Side-chain substitutions in a minibinder designed against a phosphoesterase

The target is a phosphoesterase from Erysipelotrichaceae, or possibly one domain of it. Its site consists mostly of loops, with a short stretch of helix alongside. All structures and binding effects described here come from computation, and none has been measured.

Target sequence: MKTEKLIVCSDSHGETSGLEYLRNKYSREYRFLHCGDSVLHPYQLDIYGFVSVQGNNDYYNAYPMYRILEIGDHRIYMCHGHRDMFFGNYQMLAERAKGRQCDMAVCGHSHIYHHEVIDGVTCLNPGSIWRNRDLSEPSYMEVELEKDQIRVKRKSFLHRLK

Starting minibinder, 94 residues: MKEKIKKLKKFAKKMKNPEAKKLLYEMISLLEKLVKAKEKNDVKKYQKLLQKFQAVGKEFFNKIYKSPEYEEGLMQVLDEAAPKAKDMYLEFHE

Modelled complex:
Amino acid sequence: MKTEKLIVCSDSHGETSGLEYLRNKYSREYRFLHCGDSVLHPYQLDIYGFVSVQGNNDYYNAYPMYRILEIGDHRIYMCHGHRDMFFGNYQMLAERAKGRQCDMAVCGHSHIYHHEVIDGVTCLNPGSIWRNRDLSEPSYMEVELEKDQIRVKRKSFLHRLK
Amino acid sequence: MKEKIKKLKKFAKKMKNPEAKKLLYEMISLLEKLVKAKEKNDVKKYQKLLQKFQAVGKEFFNKIYKSPEYEEGLMQVLDEAAPKAKDMYLEFHE
Repeated sequence: MKTEKLIVCSDSHGETSGLEYLRNKYSREYRFLHCGDSVLHPYQLDIYGFVSVQGNNDYYNAYPMYRILEIGDHRIYMCHGHRDMFFGNYQMLAERAKGRQCDMAVCGHSHIYHHEVIDGVTCLNPGSIWRNRDLSEPSYMEVELEKDQIRVKRKSFLHRLK
Repeated sequence: MKEKIKKLKKFAKKMKNPEAKKLLYEMISLLEKLVKAKEKNDVKKYQKLLQKFQAVGKEFFNKIYKSPEYEEGLMQVLDEAAPKAKDMYLEFHE
């Protein structure tokens, strides 16, 4: 039974320390997803190994507006969320993901960590690895995918004093 | 912010669903109060108002996203008017 491993982060807003931390902490068996608003050129983000989508603060046409990712037995609708999710209401995002035959949706934008299942779609938001809107610690997700299971762990990233 | 509030009032005036209209006017009122709380540097009131704004916004979106009155432009103006994390972080570290 093969477990696919993901690191999901978002909304780093020009800061690279969190991305470097994740790159150094996790082995290459992890796939790295960034749900937008890195505010880095694609060349810069590629150095850290993240697959990304276009956020509302990213450079013009830097990344795709959404992606459909097939990882193991799961199909993931990946977007930033600024056109798909408002005020923490994930209903429309879940419907769009389901319309694409996805059982998962991942996004960012709100800077609020979220994990919810809506109509069979697992909706995930890692919060911001930079600053969360609810003033909680900067966050990201460890995700493990198995045939019939999606395991999600919230992780904290604490900026080092420099 | 005044221009965004003006746009939101135009949307609210045209809205026919009375429950959605009431929620949008409540959001507009909360935005006006948030502006005043920020001008007075009243961090506790600002945080309380923001929490209520998000809750009402969630209810408003749930009411309209399946209805014929849903407009992406309206939701974008509301999202742009909402306080951003960077602004809140800077205000709370003083």

The site centers on two loop phenylalanines, target Phe86 and Phe87, which binder Met27, Phe53, Phe61, Met75 and Leu78 initially surround. On one flank, binder Tyr65 and Lys66 make polar contacts with target Glu95. Elsewhere, the binder's fourth helix meets target Arg83, His109, Arg131 and Arg133. All substitutions below are in the binder, and target residues are identified as such.

Glu72→Gln with Asp79→Tyr is predicted to be strongly unfavorable for binding. In the starting design, these fourth-helix carboxylates form a salt bridge with target Arg83 and a hydrogen bond with target His109, respectively. The variant cannot be placed reliably, so lost charge and added bulk are only possible causes. The starting design remains the running best.

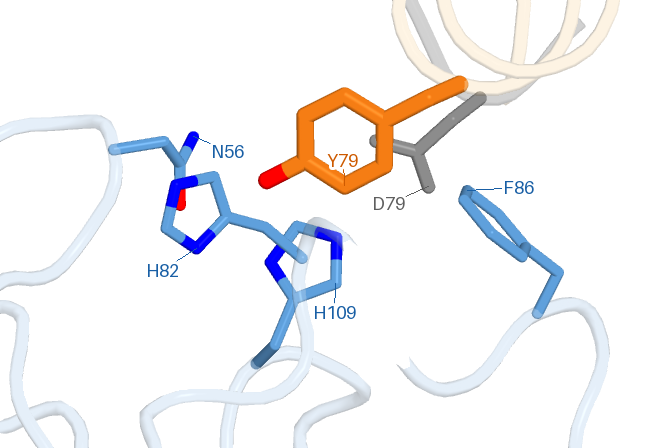
Asp79→Tyr, overlaid on the earlier pose near target Phe86 and His109, with the old side chain gray, the new one orange and target residues blue. Dashes in these pictures mark polar contacts in a single prediction; the discussion ignores those that don't recur across predictions.

Once Met27→Gly, Gly57→Ile, Asn62→Thr and Tyr65→Asn are introduced, the predicted interaction weakens sharply. Met27, in the second helix, normally rests against target Phe87, while Tyr65, in the third, covers target Gln91 and Met92 and hydrogen-bonds to target Glu95. Shortening both plausibly strips away packing surface, although no dependable complex emerges to confirm this.

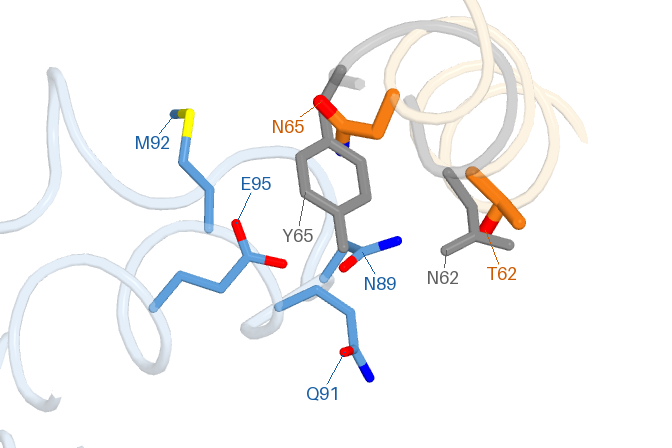
Tyr65→Asn and Asn62→Thr, overlaid on the earlier pose with target Asn89, Gln91, Met92 and Glu95.

Comparing Phe61→Trp, Ala85→Asn, Met88→Gln and Tyr89→Glu with the running best gives a large predicted advantage to the running best. Phe61 sits among target Phe86, Asn89 and Met92, where a larger indole may not fit. The variant's binding mode is unresolved, however, and its three polar replacements in the fourth helix could matter as much.

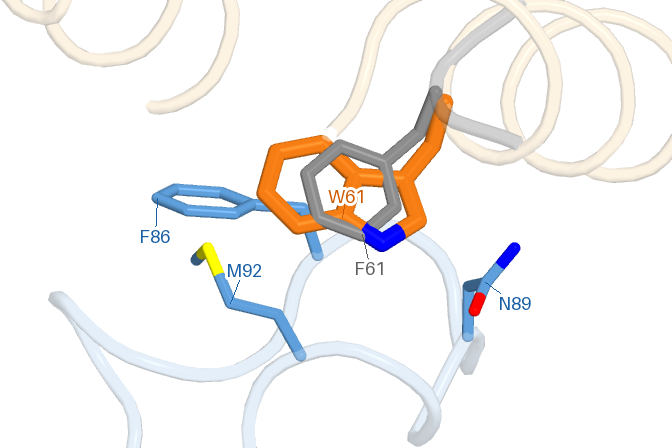
Phe61→Trp, overlaid on the earlier pose with target Phe86, Asn89 and Met92.

The computed effect of Gln54→Val, Gly57→Phe, Leu78→Tyr and Asp79→Asn is strongly unfavorable. The first three positions all border target Phe87, so two new aromatic rings may crowd it. Asparagine also removes the charge from the hydrogen-bond partner of target His109. Without a trustworthy structure, both explanations remain conjecture.

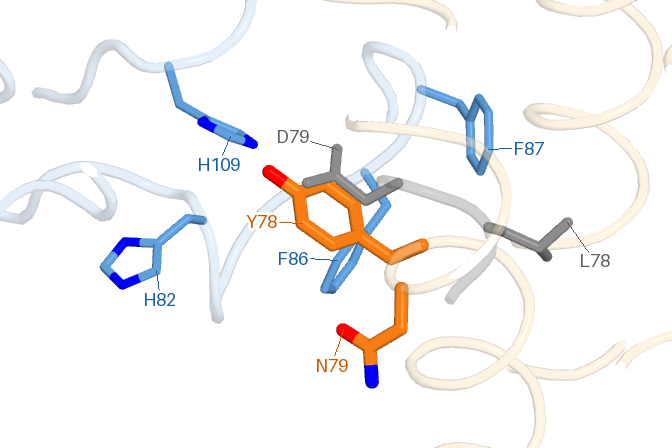
Leu78→Tyr and Asp79→Asn, overlaid on the earlier pose with target Phe86, Phe87 and His109.

With Tyr89→Phe alone, the predicted interaction strengthens. The tyrosine, late in the fourth helix, lies against target Arg131, whereas the phenylalanine has no persistent partner. Further along the interface, Gln76 gains contact with target Phe86. Removing the hydroxyl may let the helix settle differently, but the contacts do not clearly explain the gain. This variant becomes the running best.

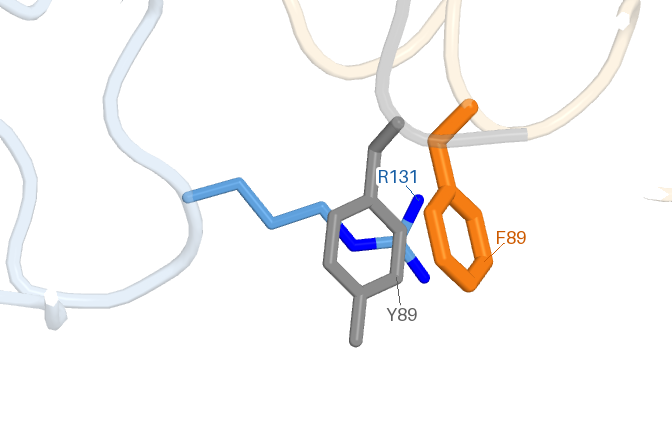
Tyr89→Phe beside target Arg131.

Between Tyr65→Met and the running best, the predicted advantage lies with the running best. Tyrosine spans target Gln91, Met92 and Glu95 and hydrogen-bonds to the last, while methionine keeps only the first. In this background, the loss of both ring packing and the hydroxyl probably accounts for the decline.

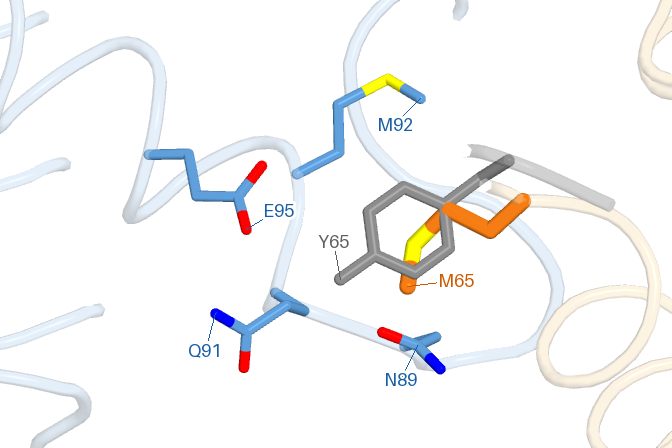
Tyr65→Met with target Gln91, Met92 and Glu95.

Tyr65→Leu with Met75→Asn is modelled as strongly unfavorable. Leucine cannot hydrogen-bond to target Glu95, and asparagine puts a short polar amide where Met75 contacts target Phe86 and Phe87. Such a group seems poorly suited to covering aromatic rings, but the variant has no reliable placement and the two effects cannot be separated.

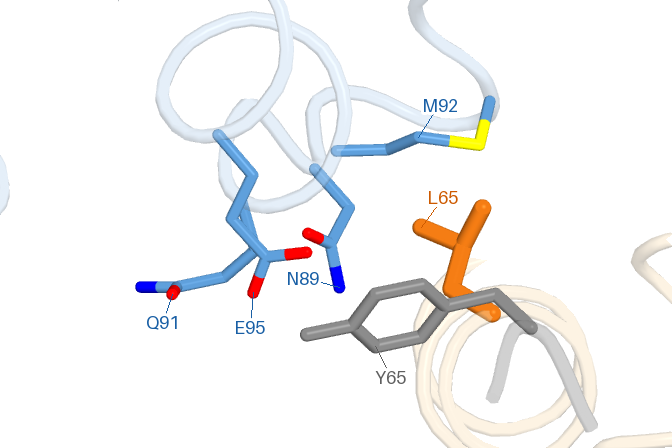
Tyr65→Leu, overlaid on the earlier pose with target Gln91, Met92 and Glu95.

After Lys58→Ala, Phe61→Trp, Glu72→Lys and Lys84→Leu are introduced, predicted binding weakens greatly. No convincing complex forms in the model. Alanine may fall short of target Asn89, tryptophan again enlarges a central side chain, and Lys72 would face target Arg83 with a like charge. Lys84 has no lasting contact to lose.

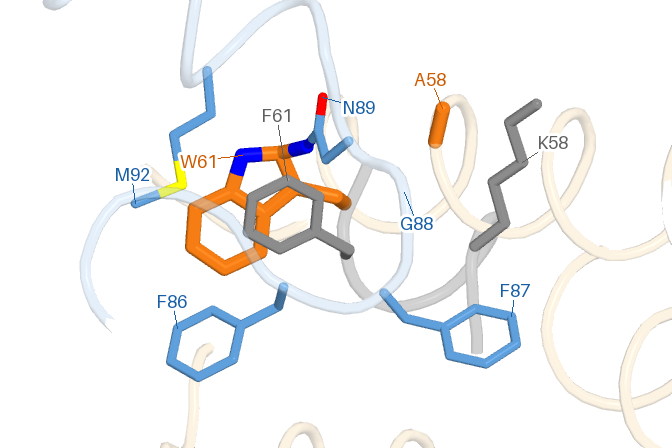
Phe61→Trp and Lys58→Ala with target Phe86, Phe87, Asn89 and Met92.

Set against the running best, Gln76→Glu with Pro83→Met holds the predicted advantage. Met83 reaches target Arg133, which proline does not, and removing a proline may also regularize the fourth helix. The binder shifts, bringing Ala82 onto target Phe87 and both Lys86 and Leu90 onto target Arg133. In exchange, position 76 leaves target Phe86, Met75 leaves target Phe87, and Glu72 loses its salt bridge to target Arg83, which thus appears dispensable. Both substitutions are carried forward.

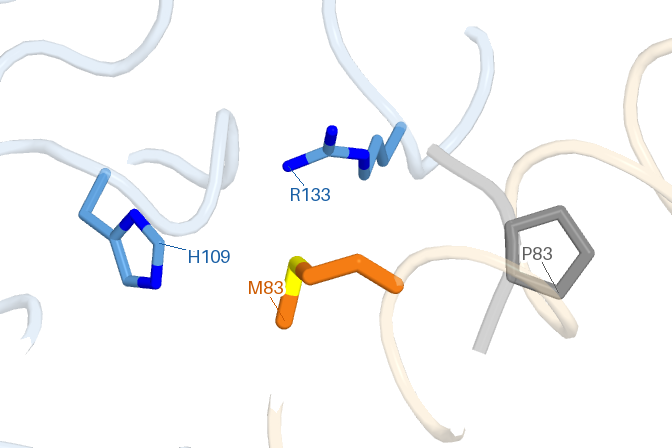
Pro83→Met with target His109 and Arg133.

Together, Lys58→Tyr, Tyr65→Trp, Leu78→Lys and Met83→Gln are predicted to be highly unfavorable. Leu78 provides hydrophobic cover for target Phe87, and burying a lysine charge there is likely to be costly. Larger rings facing target Asn89 and Met92 could add strain, though the variant's geometry is too uncertain to tell.

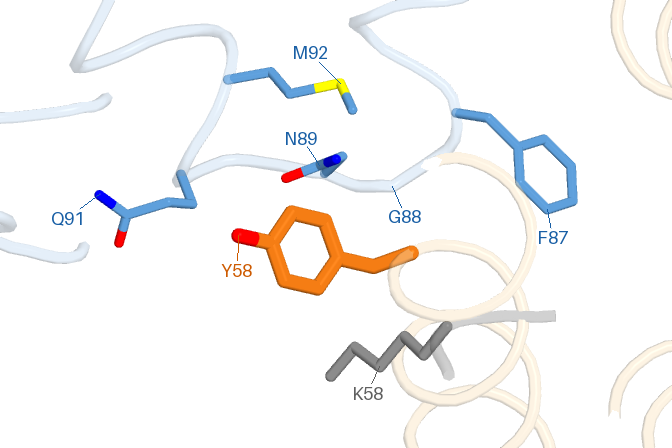
Lys58→Tyr with target Phe87, Gly88 and Asn89.

Once Phe61→Val, Asn62→Arg, Asp79→Glu and Asp87→Glu are in place, the computed interaction weakens severely. Valine offers less surface than the ring lying against target Phe86. The other substitutions lengthen side chains that make polar bonds to target Asn89, His109 and Arg133, respectively. Such bonds depend on geometry, so conserving charge may not suffice, but no credible complex is available to check.

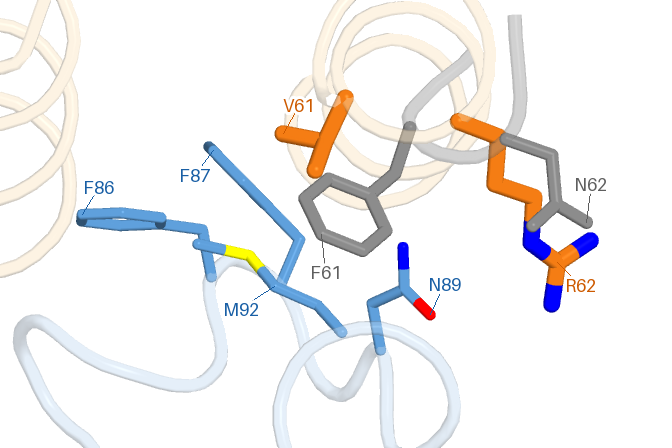
Phe61→Val and Asn62→Arg with target Phe86, Phe87, Asn89 and Met92.

For Lys58→Leu, Met83→Gln, Lys86→Leu and Phe89→Val, the comparison of predicted binding favors the running best. Gln83 adds a hydrogen bond to target Arg133 and contact with target His109, while Leu86 stays against that arginine and Val89 remains unengaged. However, position 58 loses target Phe87 and Leu90 loses target Arg133. The lost packing may outweigh the new bond.

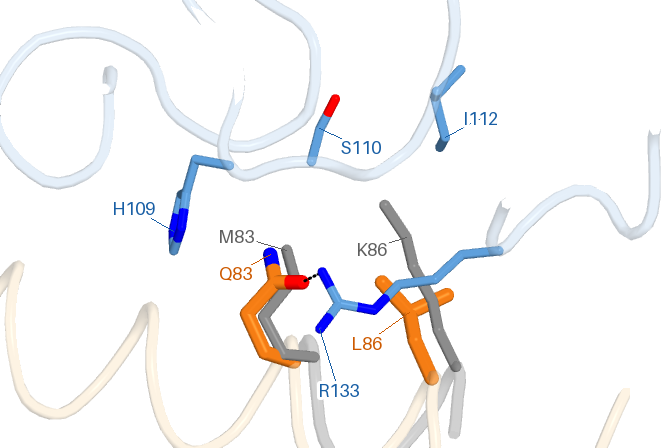
Met83→Gln and Lys86→Leu with target His109, Ile112 and Arg133.

Met83→Ala on its own is unfavorable in the prediction. Methionine lies against target Arg133, which alanine only grazes. Since alanine suits a helix well, the decline suggests that methionine contributes through side-chain packing here, beyond simply replacing proline.

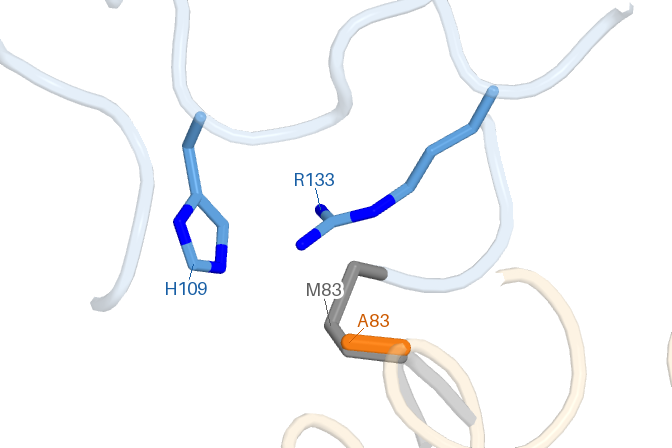
Met83→Ala with target His109 and Arg133.

When Met75→Val and Asp87→Trp are introduced, the modelled interaction becomes far weaker. Tryptophan cannot maintain the salt bridge from Asp87 to target Arg133. Valine, shorter than methionine and less suited to a helix, may fail to reach target Phe86. Either could contribute, as the variant finds no well-defined position.

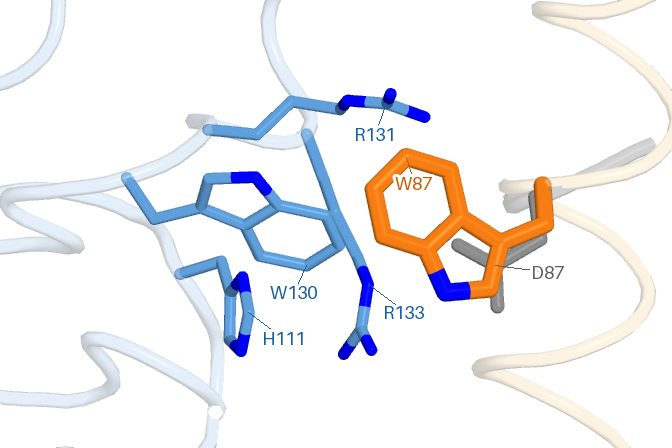
Asp87→Trp with target His111, Trp130, Arg131 and Arg133.

Weighing Gln54→Met, Tyr65→Met, Met83→Ala and Lys86→Tyr against the running best gives the predicted advantage to the variant. Met54 settles against target Phe87, which glutamine only brushes. Tyr86 presents a ring to target Arg133 in place of a like charge, and Phe89 gains target Leu135. Met65 contacts target Gln91 and Met92 but lacks the hydrogen bond to target Glu95. Ala83 scarcely reaches target Arg133, which also loses its salt bridge with Asp87 and packing with Leu90, and Ala82 eases away from target Phe87.

Tyr65→Met and Met83→Ala are each detrimental alone in earlier backgrounds, so Met54, Tyr86 or both probably compensate, although no variant isolates them. All four substitutions enter the running best.

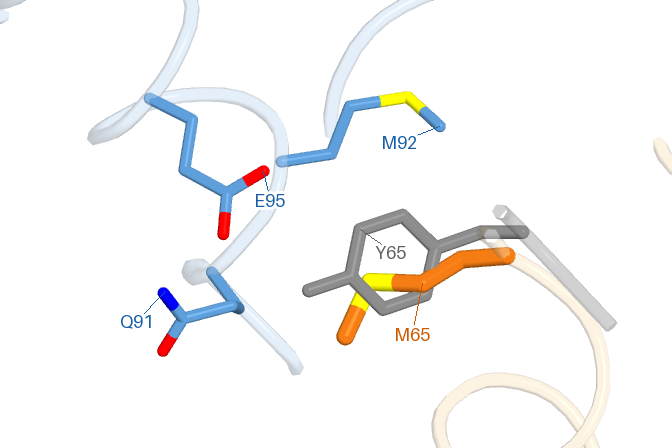
Tyr65→Met beside target Gln91, Met92 and Glu95.

The combination of Phe53→Glu, Met75→Ile, Phe89→Leu and His93→Gln is computed to be strongly unfavorable. Ile75 and Leu89 retain their respective contacts with target Phe86 and Leu135. In contrast, Glu53 leaves target Phe87, Gln93 leaves target Leu135, and the salt bridge from Glu94 to target Arg131 disappears. Placing a carboxylate in the hydrophobic cluster is a plausible main cause, though loosening at the binder's C-terminus may share responsibility.

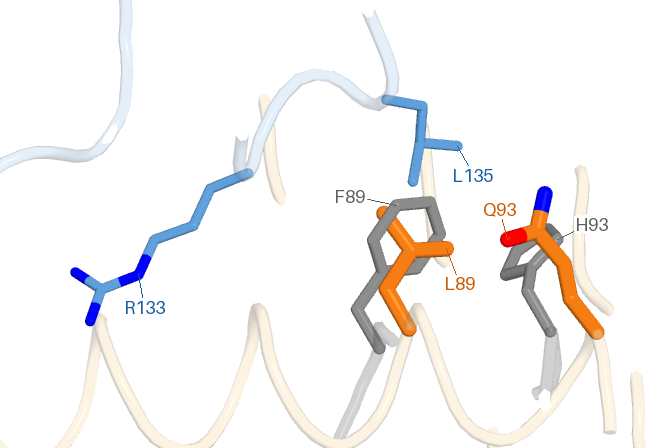
Phe89→Leu and His93→Gln with target Arg133 and Leu135.

Once His93→Phe is introduced, the predicted interaction persists essentially unaltered. Both rings lie against target Leu135 at the end of the fourth helix, suggesting that this contact needs surface more than it needs histidine's polarity. The running best keeps His93.

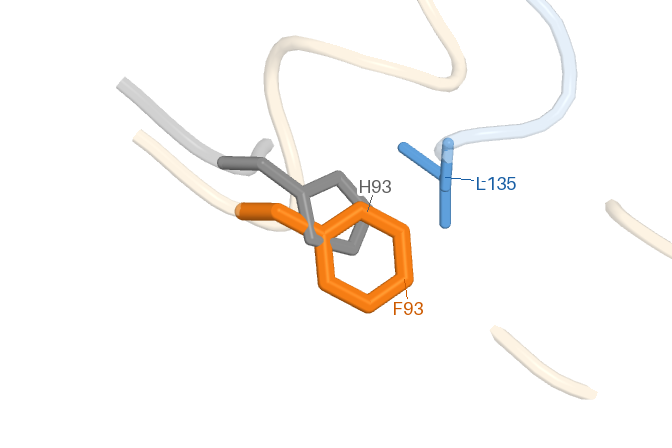
His93→Phe beside target Leu135.

Relative to the running best, Met27→Leu, Lys66→His, Glu72→Pro and Ala82→Thr give the variant the advantage in predicted binding. In the loop after the third helix, His66 replaces a salt bridge to target Glu95 with a hydrogen bond. Leu27 draws back from target Phe87, Thr82 skims it as alanine does, and position 72 stays without a regular partner. Meanwhile, Lys58 comes to lie along target Phe87 and Gly88, trading its packing against target Asn89 for a backbone hydrogen bond. A closer fit to this loop may explain the gain, which cannot be assigned to any one substitution. All four are kept.

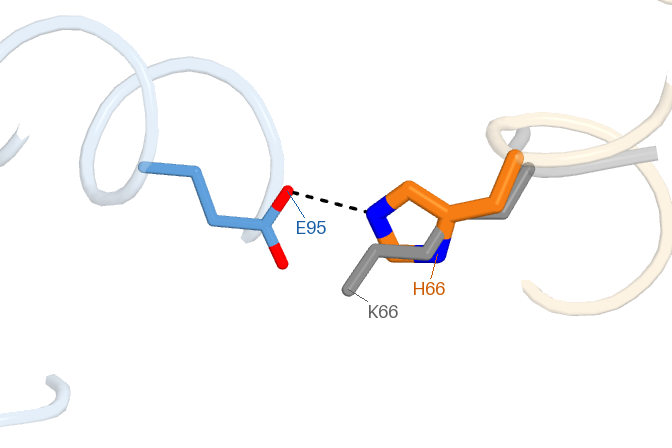
Lys66→His beside target Glu95.

This last variant is the best overall and is predicted to bind far better than the starting design. It carries Met27→Leu, Gln54→Met, Tyr65→Met, Lys66→His, Glu72→Pro, Gln76→Glu, Ala82→Thr, Pro83→Ala, Lys86→Tyr and Tyr89→Phe.

Final sequence: MKEKIKKLKKFAKKMKNPEAKKLLYELISLLEKLVKAKEKNDVKKYQKLLQKFMAVGKEFFNKIMHSPEYEPGLMEVLDEATAKAYDMFLEFHE

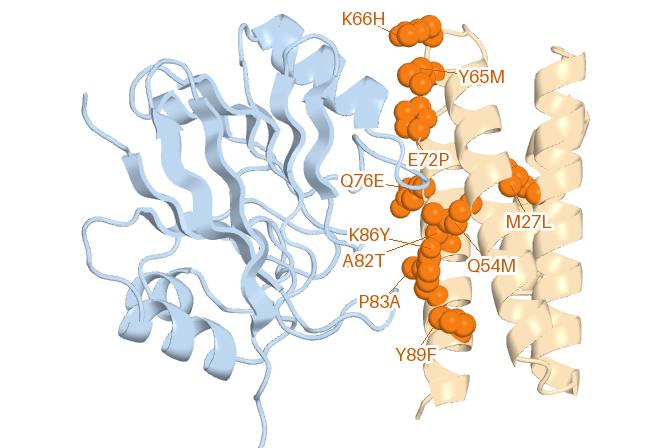
The final complex, with the target pale blue, the binder pale orange and side chains that differ from the start as orange spheres.

The predictions favor a binder that encloses target Phe86 and Phe87 in hydrophobic side chains, with phenylalanine at binder positions 53 and 61, methionine at 54 and 75, and leucine at 78. Around this core, they favor polar partners of suitable reach: Lys58 and Asn62 for target Asn89, Asp79 for target His109, and a hydrogen-bond donor at 66 for target Glu95. Position 65 fares best when it covers target Met92, as tyrosine does and methionine does in some backgrounds. Toward the C-terminus, the favored design sets rings or leucine at 86, 89, 90 and 93 against target Arg133 and Leu135, with Glu94 pairing with target Arg131.

The predictions disfavor variants that put polar or charged residues at binder positions 53, 75 or 78, resize Phe61 or replace Asp79, although this evidence comes entirely from combined substitutions. On balance, they appear to reward preserved packing across the site more consistently than any single added hydrogen bond or retained salt bridge.